# Reading an antibody interface with a nuclear transport factor 2 family protein

The starting design was an antibody Fv set against a nuclear transport factor 2 family protein from uncultured Tateyamaria sp. The structures were modelled and the binding effects predicted from them; neither was measured.

Target: MWRGLPFKLAHCMTLELQPIFDAWGEPDAATRAALVTPALSENFYYADPHAPHPYQGVSAFLDFLTVFAERVPDAAAKIVATSRHNTHARVTLDLTRDGAPMARVQYFIDHDINGKLTRMVGFMGTEDTA

Starting design: VH: EVQLVQSGAEVKKPGASVKVSCKASGYTSKFILMHWVRQAPGQGLEWIGYIDPDYGYTTYARKFQGRVTMTADTSTSTVYMELSSLRSEDTAVYYCARSLNPILQALAYWGQGTLVTVSS VL: DVQVTQSPSSLSASVGDRVTITCRSSQSLSQYPLFKSLSWYLHKPGKAPQLLIYEASNRASGVPDRFSGSGSGTDFTLTISSLQPEDFATYYCQQSLQGTLTFGQGTKVEIK

Modelled complex:
Amino acid sequence: MWRGLPFKLAHCMTLELQPIFDAWGEPDAATRAALVTPALSENFYYADPHAPHPYQGVSAFLDFLTVFAERVPDAAAKIVATSRHNTHARVTLDLTRDGAPMARVQYFIDHDINGKLTRMVGFMGTEDTA
Amino acid sequence: EVQLVQSGAEVKKPGASVKVSCKASGYTSKFILMHWVRQAPGQGLEWIGYIDPDYGYTTYARKFQGRVTMTADTSTSTVYMELSSLRSEDTAVYYCARSLNPILQALAYWGQGTLVTVSS
Amino acid sequence: DVQVTQSPSSLSASVGDRVTITCRSSQSLSQYPLFKSLSWYLHKPGKAPQLLIYEASNRASGVPDRFSGSGSGTDFTLTISSLQPEDFATYYCQQSLQGTLTFGQGTKVEIK
């Protein structure tokens, strides 16, 4: 922990994201909630191309994770690249099922000054075709 | 076990609005979308849009944007589709249909259909 | 918007025939590998449509095994292995990429 530094430097604390993505592979609903809820703001916004519409709030996001867990049991999500600046992050994620590659996804993440996630928007792959 | 029961046939003049209801029974899961689909005489199936009854979130097909409004009354398990500025080409059978689950938008359950006739 | 186009628009067939209907999407439906967003429906006049196939190849509950679906990417097929009298109807494919839905124009299967 830094001491005597300006408030500006406290704002640069590293956000740990892998524990949040561990929820994708977690079969138990209560454990999923414990993994993500402390890291999310009340007004958390989630959008993913596998969902029919965006979700607003932690409860709606947990409901999405429940449907994902039922559809893709034994999934695991692993961060393979991260880029950060200010209160934004871009995360590249490998999804596996029983250890086999399933998909590569990219998430764009916003967080508040306390490090709580306010927005997460997913895309498939690491690049689009023109 | 899942049943969707729609309101009865309507006859309307051009320029009027129509509001069709769809009452669900046997519904037990959150985040199940209710879709509306129509078929005009001699035409194929045409998607109008959906509502998430639990959150009020709606999405409409571009053709209907600005003329359609979907609402839900969760206390009665009923959704509504209102189509305004009716024209003769809006004459069709209107169906409500429920998706299979919150993610898969395959329409597994259908109402009986509501005939809306628009004539001068 | 993602568009889907069926072929043929209509066909005439006899009981016992093998029937194949194709559906082509303007955009790949395999870019989301967790969910293939292609479904097939049967529709008879005076009745509500009936879901036959979801996720390109899964039969809906109660659908006879003579109905099968296949395909990926942009090209999908519904096959009826041995046509029955109750199968004379109009068939629709439907995509649902990103939560919006588009139906094909329909294929009418008529008795020869």
């Amino acid at each position: 922990m830094w001491r005597g530094l300006p408030f500006k430097l406290a704002h640069c604390m590293t956000l740990e994201l892998q524990p949040i993505f561990d929820a994708w592979g977690e079969p138990d609903a209560a454990t999923r909630a414990a993994l993500v809820t402390p890291a999310l703001s009340e007004n958390f916004y989630y959008a993913d191309p596998h969902a029919p519409h965006p979700y607003q709030g932690v409860s709606a996001f947990l409901d999405f994770l429940t449907v994902f867990a039922e559809r893709v049991p034994d999934a695991a999500a692993k961060i393979v690249a991260t880029s950060r600046h200010n209160t934004h992050a871009r995360v590249t994620l490998d999804l596996t099922r029983d250890g086999a590659p399933m998909a590569r996804v990219q998430y764009f993440i916003d967080h508040d000054i306390n490090g709580k996630l306010t927005r997460m928007v997913g895309f498939m792959g690491t690049e689009d075709t023109a | 076990e899942v049943q969707l029961v729609q309101s009865g046939a309507e006859v309307k003049k051009p320029g009027a609005s129509v509001k069709v209801s769809c009452k669900a029974s046997g519904y037990t899961s959150k985040f199940i979308l209710m879709h509306w689909v129509r078929q005009a005489p001699g035409q194929g199936l045409e998607w109008i849009g959906y509502i998430d009854p639990d959150y009020g979130y709606t999405t409409y097909a571009r053709k209907f944007q600005g003329r359609v409004t979907m609402t839900a009354d969760t206390s009665t398990s009923t959704v509504y589709m209102e189509l305004s500025s009716l024209r003769s080409e809006d004459t069709a059978v209107y169906y409500c249909a429920r998706s299979l689950n919150p993610i898969l938008q395959a329409l597994a359950y259908w109402g009986q259909g509501t005939l809306v006739t628009v004539s001068s | 918007d993602v568009q889907v186009t069926q072929s043929p628009s209509s066909l005439s067939a006899s009981v016992g025939d093998r029937v194949t209907i194709t559906c082509r999407s303007s955009q790949s439906l395999s870019q989301y590998p967790l969910f293939k967003s292609l479904s097939w429906y049967l529709h008879k006049p005076g009745k509500a449509p009936q879901l036959l196939i979801y996720e390109a190849s899964n039969r809906a509950s109660g659908v006879p095994d003579r109905f099968s679906g296949s395909g990926s990417g942009t090209d999908f097929t519904l096959t009826i292995s041995s046509l029955q009298p109750e199968d004379f109807a109009t068939y629709y494919c439907q995509q649902s990429l990103q939560g919006t839905l588009t139906f094909g124009q329909g294929t009418k299967v008529e008795i020869k």

Numbering is sequential along each chain, and binder residues are marked heavy or light.

The Fv sat across a target loop, P49 to Y55, and the helix after it. On the loop, heavy L33 and Q105 rested against target P52, whose backbone took a hydrogen bond from heavy Y50. Heavy D52 hydrogen-bonded to target H53, and heavy Y57 covered target H53 and P54. Along the helix, heavy F31 and Y55 met target A60, heavy P102 and I103 met target V67, and light E55 paired with target R71. Light Y32 to F35, in CDR-L1, reached target H50 and the nearby hydrophobic side chains.

## 1. Heavy F31R/N101D

Heavy F31R/N101D, compared with the start, was predicted to enhance affinity. In CDR-H1, the phenylalanine had lain against target Y55, A60 and D63, while the arginine ran along D63 and V67. In CDR-H3, the asparagine had lacked a steady partner, but the aspartate touched target V67 and formed a salt bridge with R71. Charges suited to a helix with both acidic and basic residues probably helped, though the credit could not be divided. Both substitutions were carried forward as the running best.

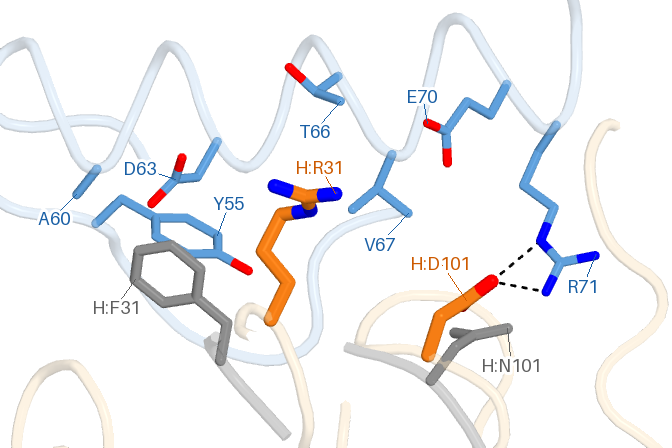
Heavy F31R/N101D beside target D63, V67 and R71, with old side chains gray, new ones orange and target residues blue. These views use one predicted model apiece and draw its polar contacts as dashes; the description keeps to bonds found in a majority of the models.

## 2. Heavy D52T

For heavy D52T, the prediction was that binding went down. Threonine still leaned on target H53 but lost the hydrogen bond that the CDR-H2 aspartate had made. An added contact between heavy Q105 and target P52 did not compensate, suggesting that the histidine needed a well-placed polar partner.

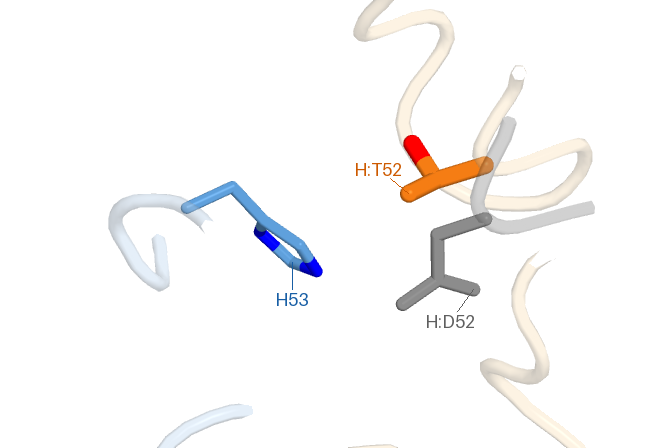
Heavy D52T beside target H53.

## 3. Heavy Y57V

Given heavy Y57V, the binder was expected to bind about as well as before. The smaller CDR-H2 side chain kept its contact with target H53 and let go of P54, so the ring's reach to that proline apparently counted for little. The running best kept its tyrosine.

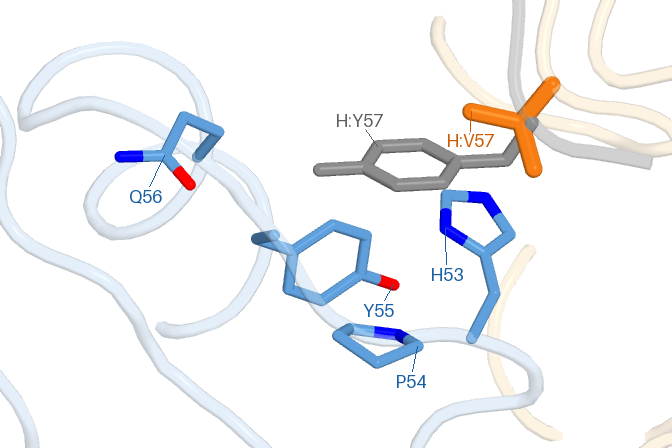
Heavy Y57V near target H53 and P54.

## 4. Heavy R31K/D52H

Heavy R31K/D52H was predicted to reduce affinity sharply relative to the running best. The lysine formed a salt bridge with target D63 but lacked the arginine's contact with V67. The histidine stayed against target H53 without the aspartate's hydrogen bond. That loss echoed variant 2, although either substitution could have deepened the fall.

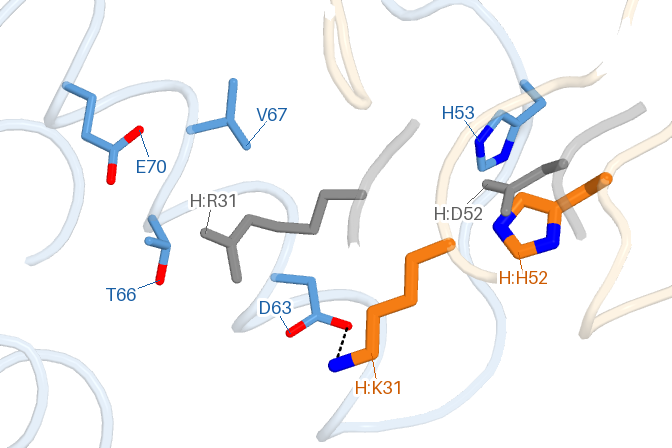
Heavy R31K/D52H with target H53, D63 and V67.

## 5. Light L34H/F35L

With light L34H/F35L, computed binding was down. Light L34 had nestled against target H50, F68 and M102; histidine hydrogen-bonded to H50 and touched V72 and M102, but left F68. Light F35 had spanned target H50, R71 and V72, whereas leucine only grazed the first two. The new hydrogen bond seemed a poor exchange for hydrophobic coverage.

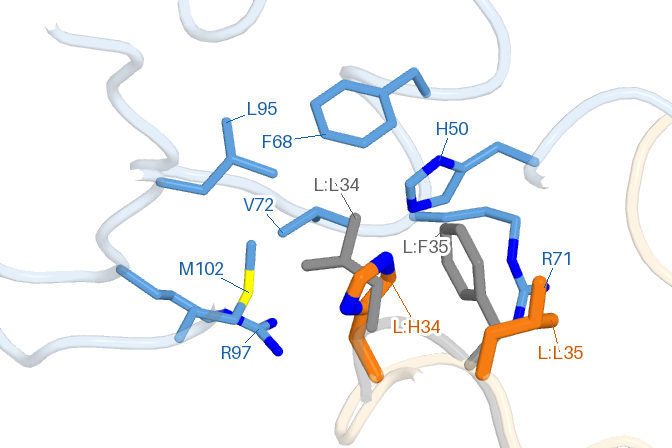
Light L34H/F35L among target H50, F68, R71, V72 and M102.

## 6. Heavy Y55K and light G99Y

A binder carrying heavy Y55K and light G99Y was expected to bind far worse. In the running best, heavy Y55 rested on target A60 and hydrogen-bonded to D63; lysine did neither and merely brushed H53. In CDR-L3, where glycine had hardly reached target P52, tyrosine contacted H50, A51 and P52 and hydrogen-bonded to the H50 backbone. Meanwhile heavy Y50 came off target H53, and heavy Y57 off target P54. The missing heavy-chain tyrosine, crowding by the new one, or both may have unsettled CDR-H2.

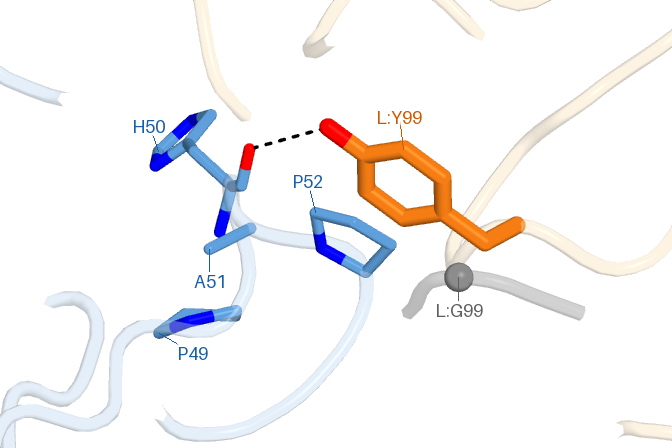
Light G99Y beside target P49, H50, A51 and P52.

## 7. Heavy D101N/I103Y

Against the running best, heavy D101N/I103Y lowered predicted affinity. Returning to asparagine removed the salt bridge with target R71. Heavy I103 had fitted against target F64, V67 and F68; tyrosine traded F68 for A51 and hydrogen-bonded to the F64 backbone. Heavy L104 also lost target R71, and light Y32 lost target M124. The result was consistent with a useful salt bridge, but the bulkier ring could also have been responsible.

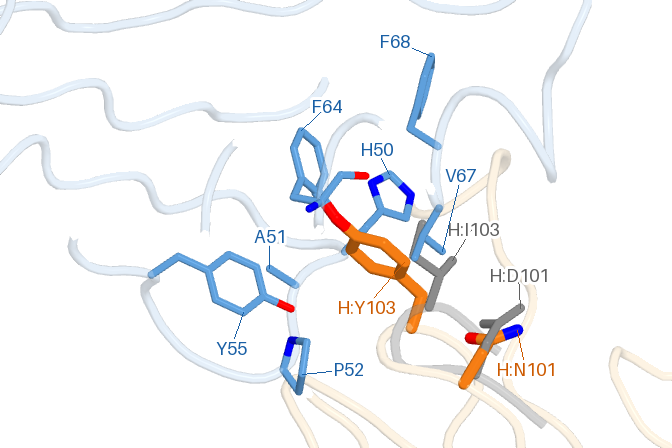
Heavy D101N/I103Y with target A51, F64, V67 and F68.

## 8. Heavy Y57L and light Q98W

The prediction for heavy Y57L with light Q98W was a steep drop in binding. Heavy Y57 had covered target H53 and P54, while light Q98, in CDR-L3, had no regular partner. The variant could not be placed reliably, so its contacts offered no explanation. The earlier tolerance of valine at heavy 57 cast some suspicion on the tryptophan.

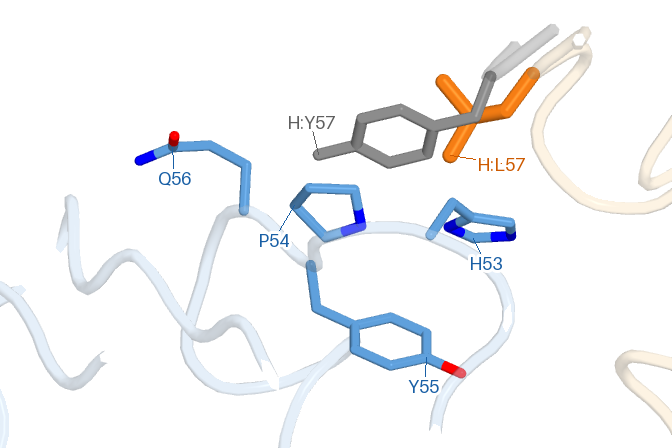
Heavy Y57L with target H53 and P54.

## 9. Heavy L33F

Given heavy L33F, the Fv was expected to bind less well. The CDR-H1 leucine had touched target P52, and phenylalanine kept that contact while adding H53. The contacts alone did not explain the loss; perhaps the ring fitted awkwardly in this setting.

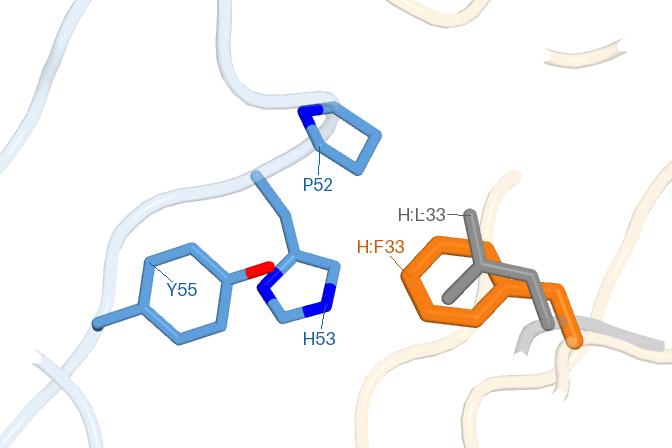
Heavy L33F beside target P52 and H53.

## 10. Heavy P102I

Heavy P102I was predicted to raise affinity greatly over the running best. The CDR-H3 proline had touched target P52 and V67, and isoleucine kept both while reaching F64. It plausibly filled the hydrophobic space between loop and helix more completely, and removing proline may also have relaxed the backbone. Heavy Y55 gained a contact with target Y55, while heavy D54 came near the like-charged target D63. This variant became the running best.

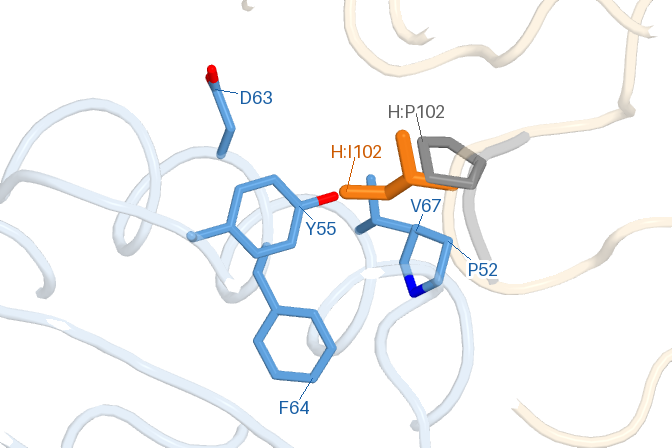
Heavy P102I among target P52, F64 and V67.

## 11. Heavy Y57V/D101R

For heavy Y57V/D101R, modelled binding was far down. Valine again gave up target P54. Arginine replaced the salt bridge to target R71 with two neighbouring positive charges, and heavy R31 left target T66 and V67. New light-chain contacts, including a salt bridge from light E55 to target R71, did not make up the difference. Since the valine alone had been about neutral in an earlier background, the charge reversal was the likelier cause.

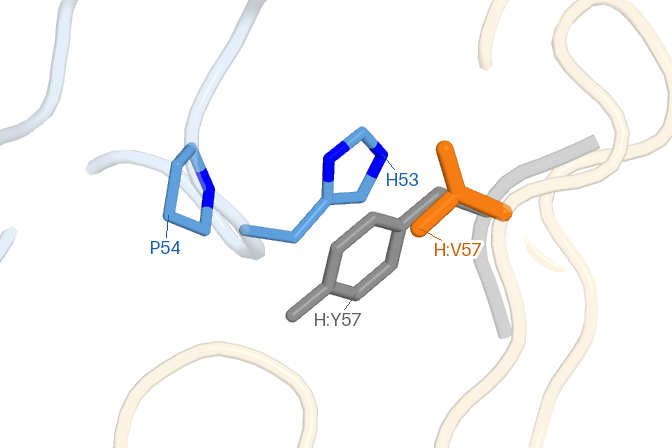
Heavy Y57V beside target H53 and P54.

## 12. Heavy L33F and light P33G

With heavy L33F and light P33G, the binder was expected to perform much like the running best, which stayed unchanged. Phenylalanine again added target H53 to P52, while glycine skimmed target H50 and M124 where proline had skimmed only M124. Among other shifts, heavy I102 gained target D63 and heavy R31 lost target T66 and V67. The glycine, or the isoleucine now at heavy 102, may have offset the ring's earlier cost.

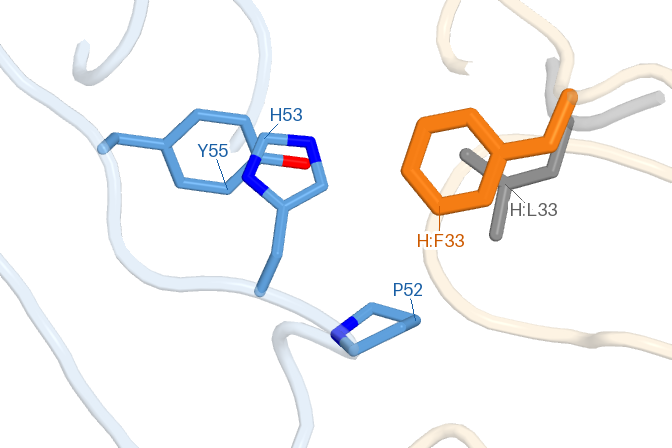
Heavy L33F with target P52, H53 and Y55.

## 13. Light P33S/L34I

Light P33S/L34I was predicted to improve affinity over the running best. Serine, like the proline before it, made only glancing contact. Isoleucine preserved the leucine's contacts with target H50, F68 and M102, and its backbone gained a hydrogen bond to H50, although light Y32 lost target P49. Unlike variant 5, this one added a polar link while keeping the hydrophobic cover, possibly because CDR-L1 settled differently. Both substitutions were carried forward, their separate shares unknown.

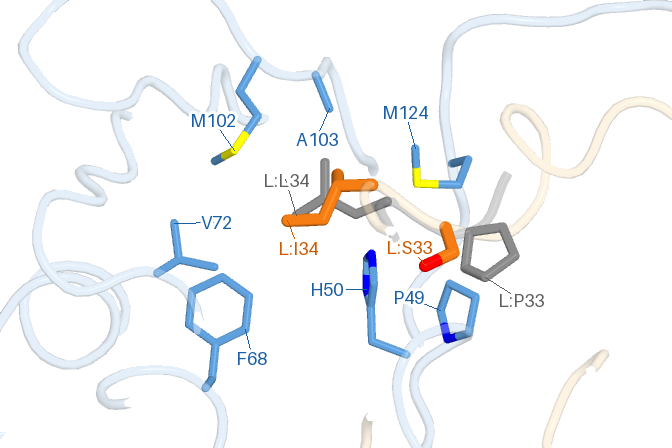
Light P33S/L34I with target H50, F68, M102 and M124.

## 14. Heavy L33I/Y50E

The computed call for heavy L33I/Y50E was weaker binding. Isoleucine held the leucine's contact with target P52. Glutamate, however, lost both the tyrosine's hydrogen bond to the target P52 backbone and its contact with H53. Heavy R31 also withdrew from target T66 and V67, and heavy K30 approached the like-charged target R71. Loss of the tyrosine was the simplest reading, though it was not tested alone.

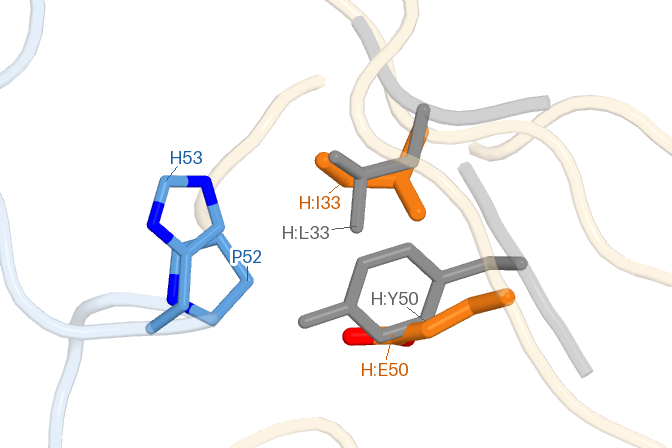
Heavy L33I/Y50E beside target P52 and H53.

## The resulting design and the target's preferences

The best design overall was variant 13, carrying heavy F31R/N101D/P102I and light P33S/L34I. It was predicted to bind far better than the start, and its interface was modelled with confidence.

Final design: VH: EVQLVQSGAEVKKPGASVKVSCKASGYTSKRILMHWVRQAPGQGLEWIGYIDPDYGYTTYARKFQGRVTMTADTSTSTVYMELSSLRSEDTAVYYCARSLDIILQALAYWGQGTLVTVSS VL: DVQVTQSPSSLSASVGDRVTITCRSSQSLSQYSIFKSLSWYLHKPGKAPQLLIYEASNRASGVPDRFSGSGSGTDFTLTISSLQPEDFATYYCQQSLQGTLTFGQGTKVEIK

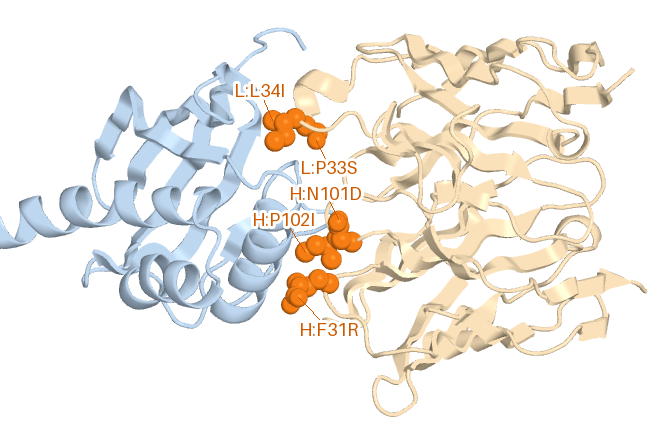
The whole final complex, with the target pale blue, the binder pale orange and side chains that differ from the start as orange spheres.

Along the helix, the predictions favored a hydrophobic centre with complementary polar edges. Isoleucines at heavy 102 and 103 together covered target F64, V67 and F68, with the clearest evidence at heavy 102. Around them, heavy D101 paired with target R71, while target D63 took a salt bridge from heavy R31 and a hydrogen bond from heavy Y55.

On the loop, they favored aspartate at heavy 52 for target H53 and, on evidence from paired substitutions, tyrosine at heavy 50 for the target P52 backbone. A branched hydrophobic residue at light 34 and phenylalanine at light 35 suited the patch around target H50, F68, V72 and M102. Heavy 57 tolerated valine, and phenylalanine at heavy 33 depended on context.

The predictions argued against a positive charge facing target R71, giving up the CDR-H2 hydrogen bonds, or thinning the hydrophobic cover from CDR-L1. Variants that added large aromatics at heavy 103, light 98 or light 99 also fared poorly, though each carried a second substitution.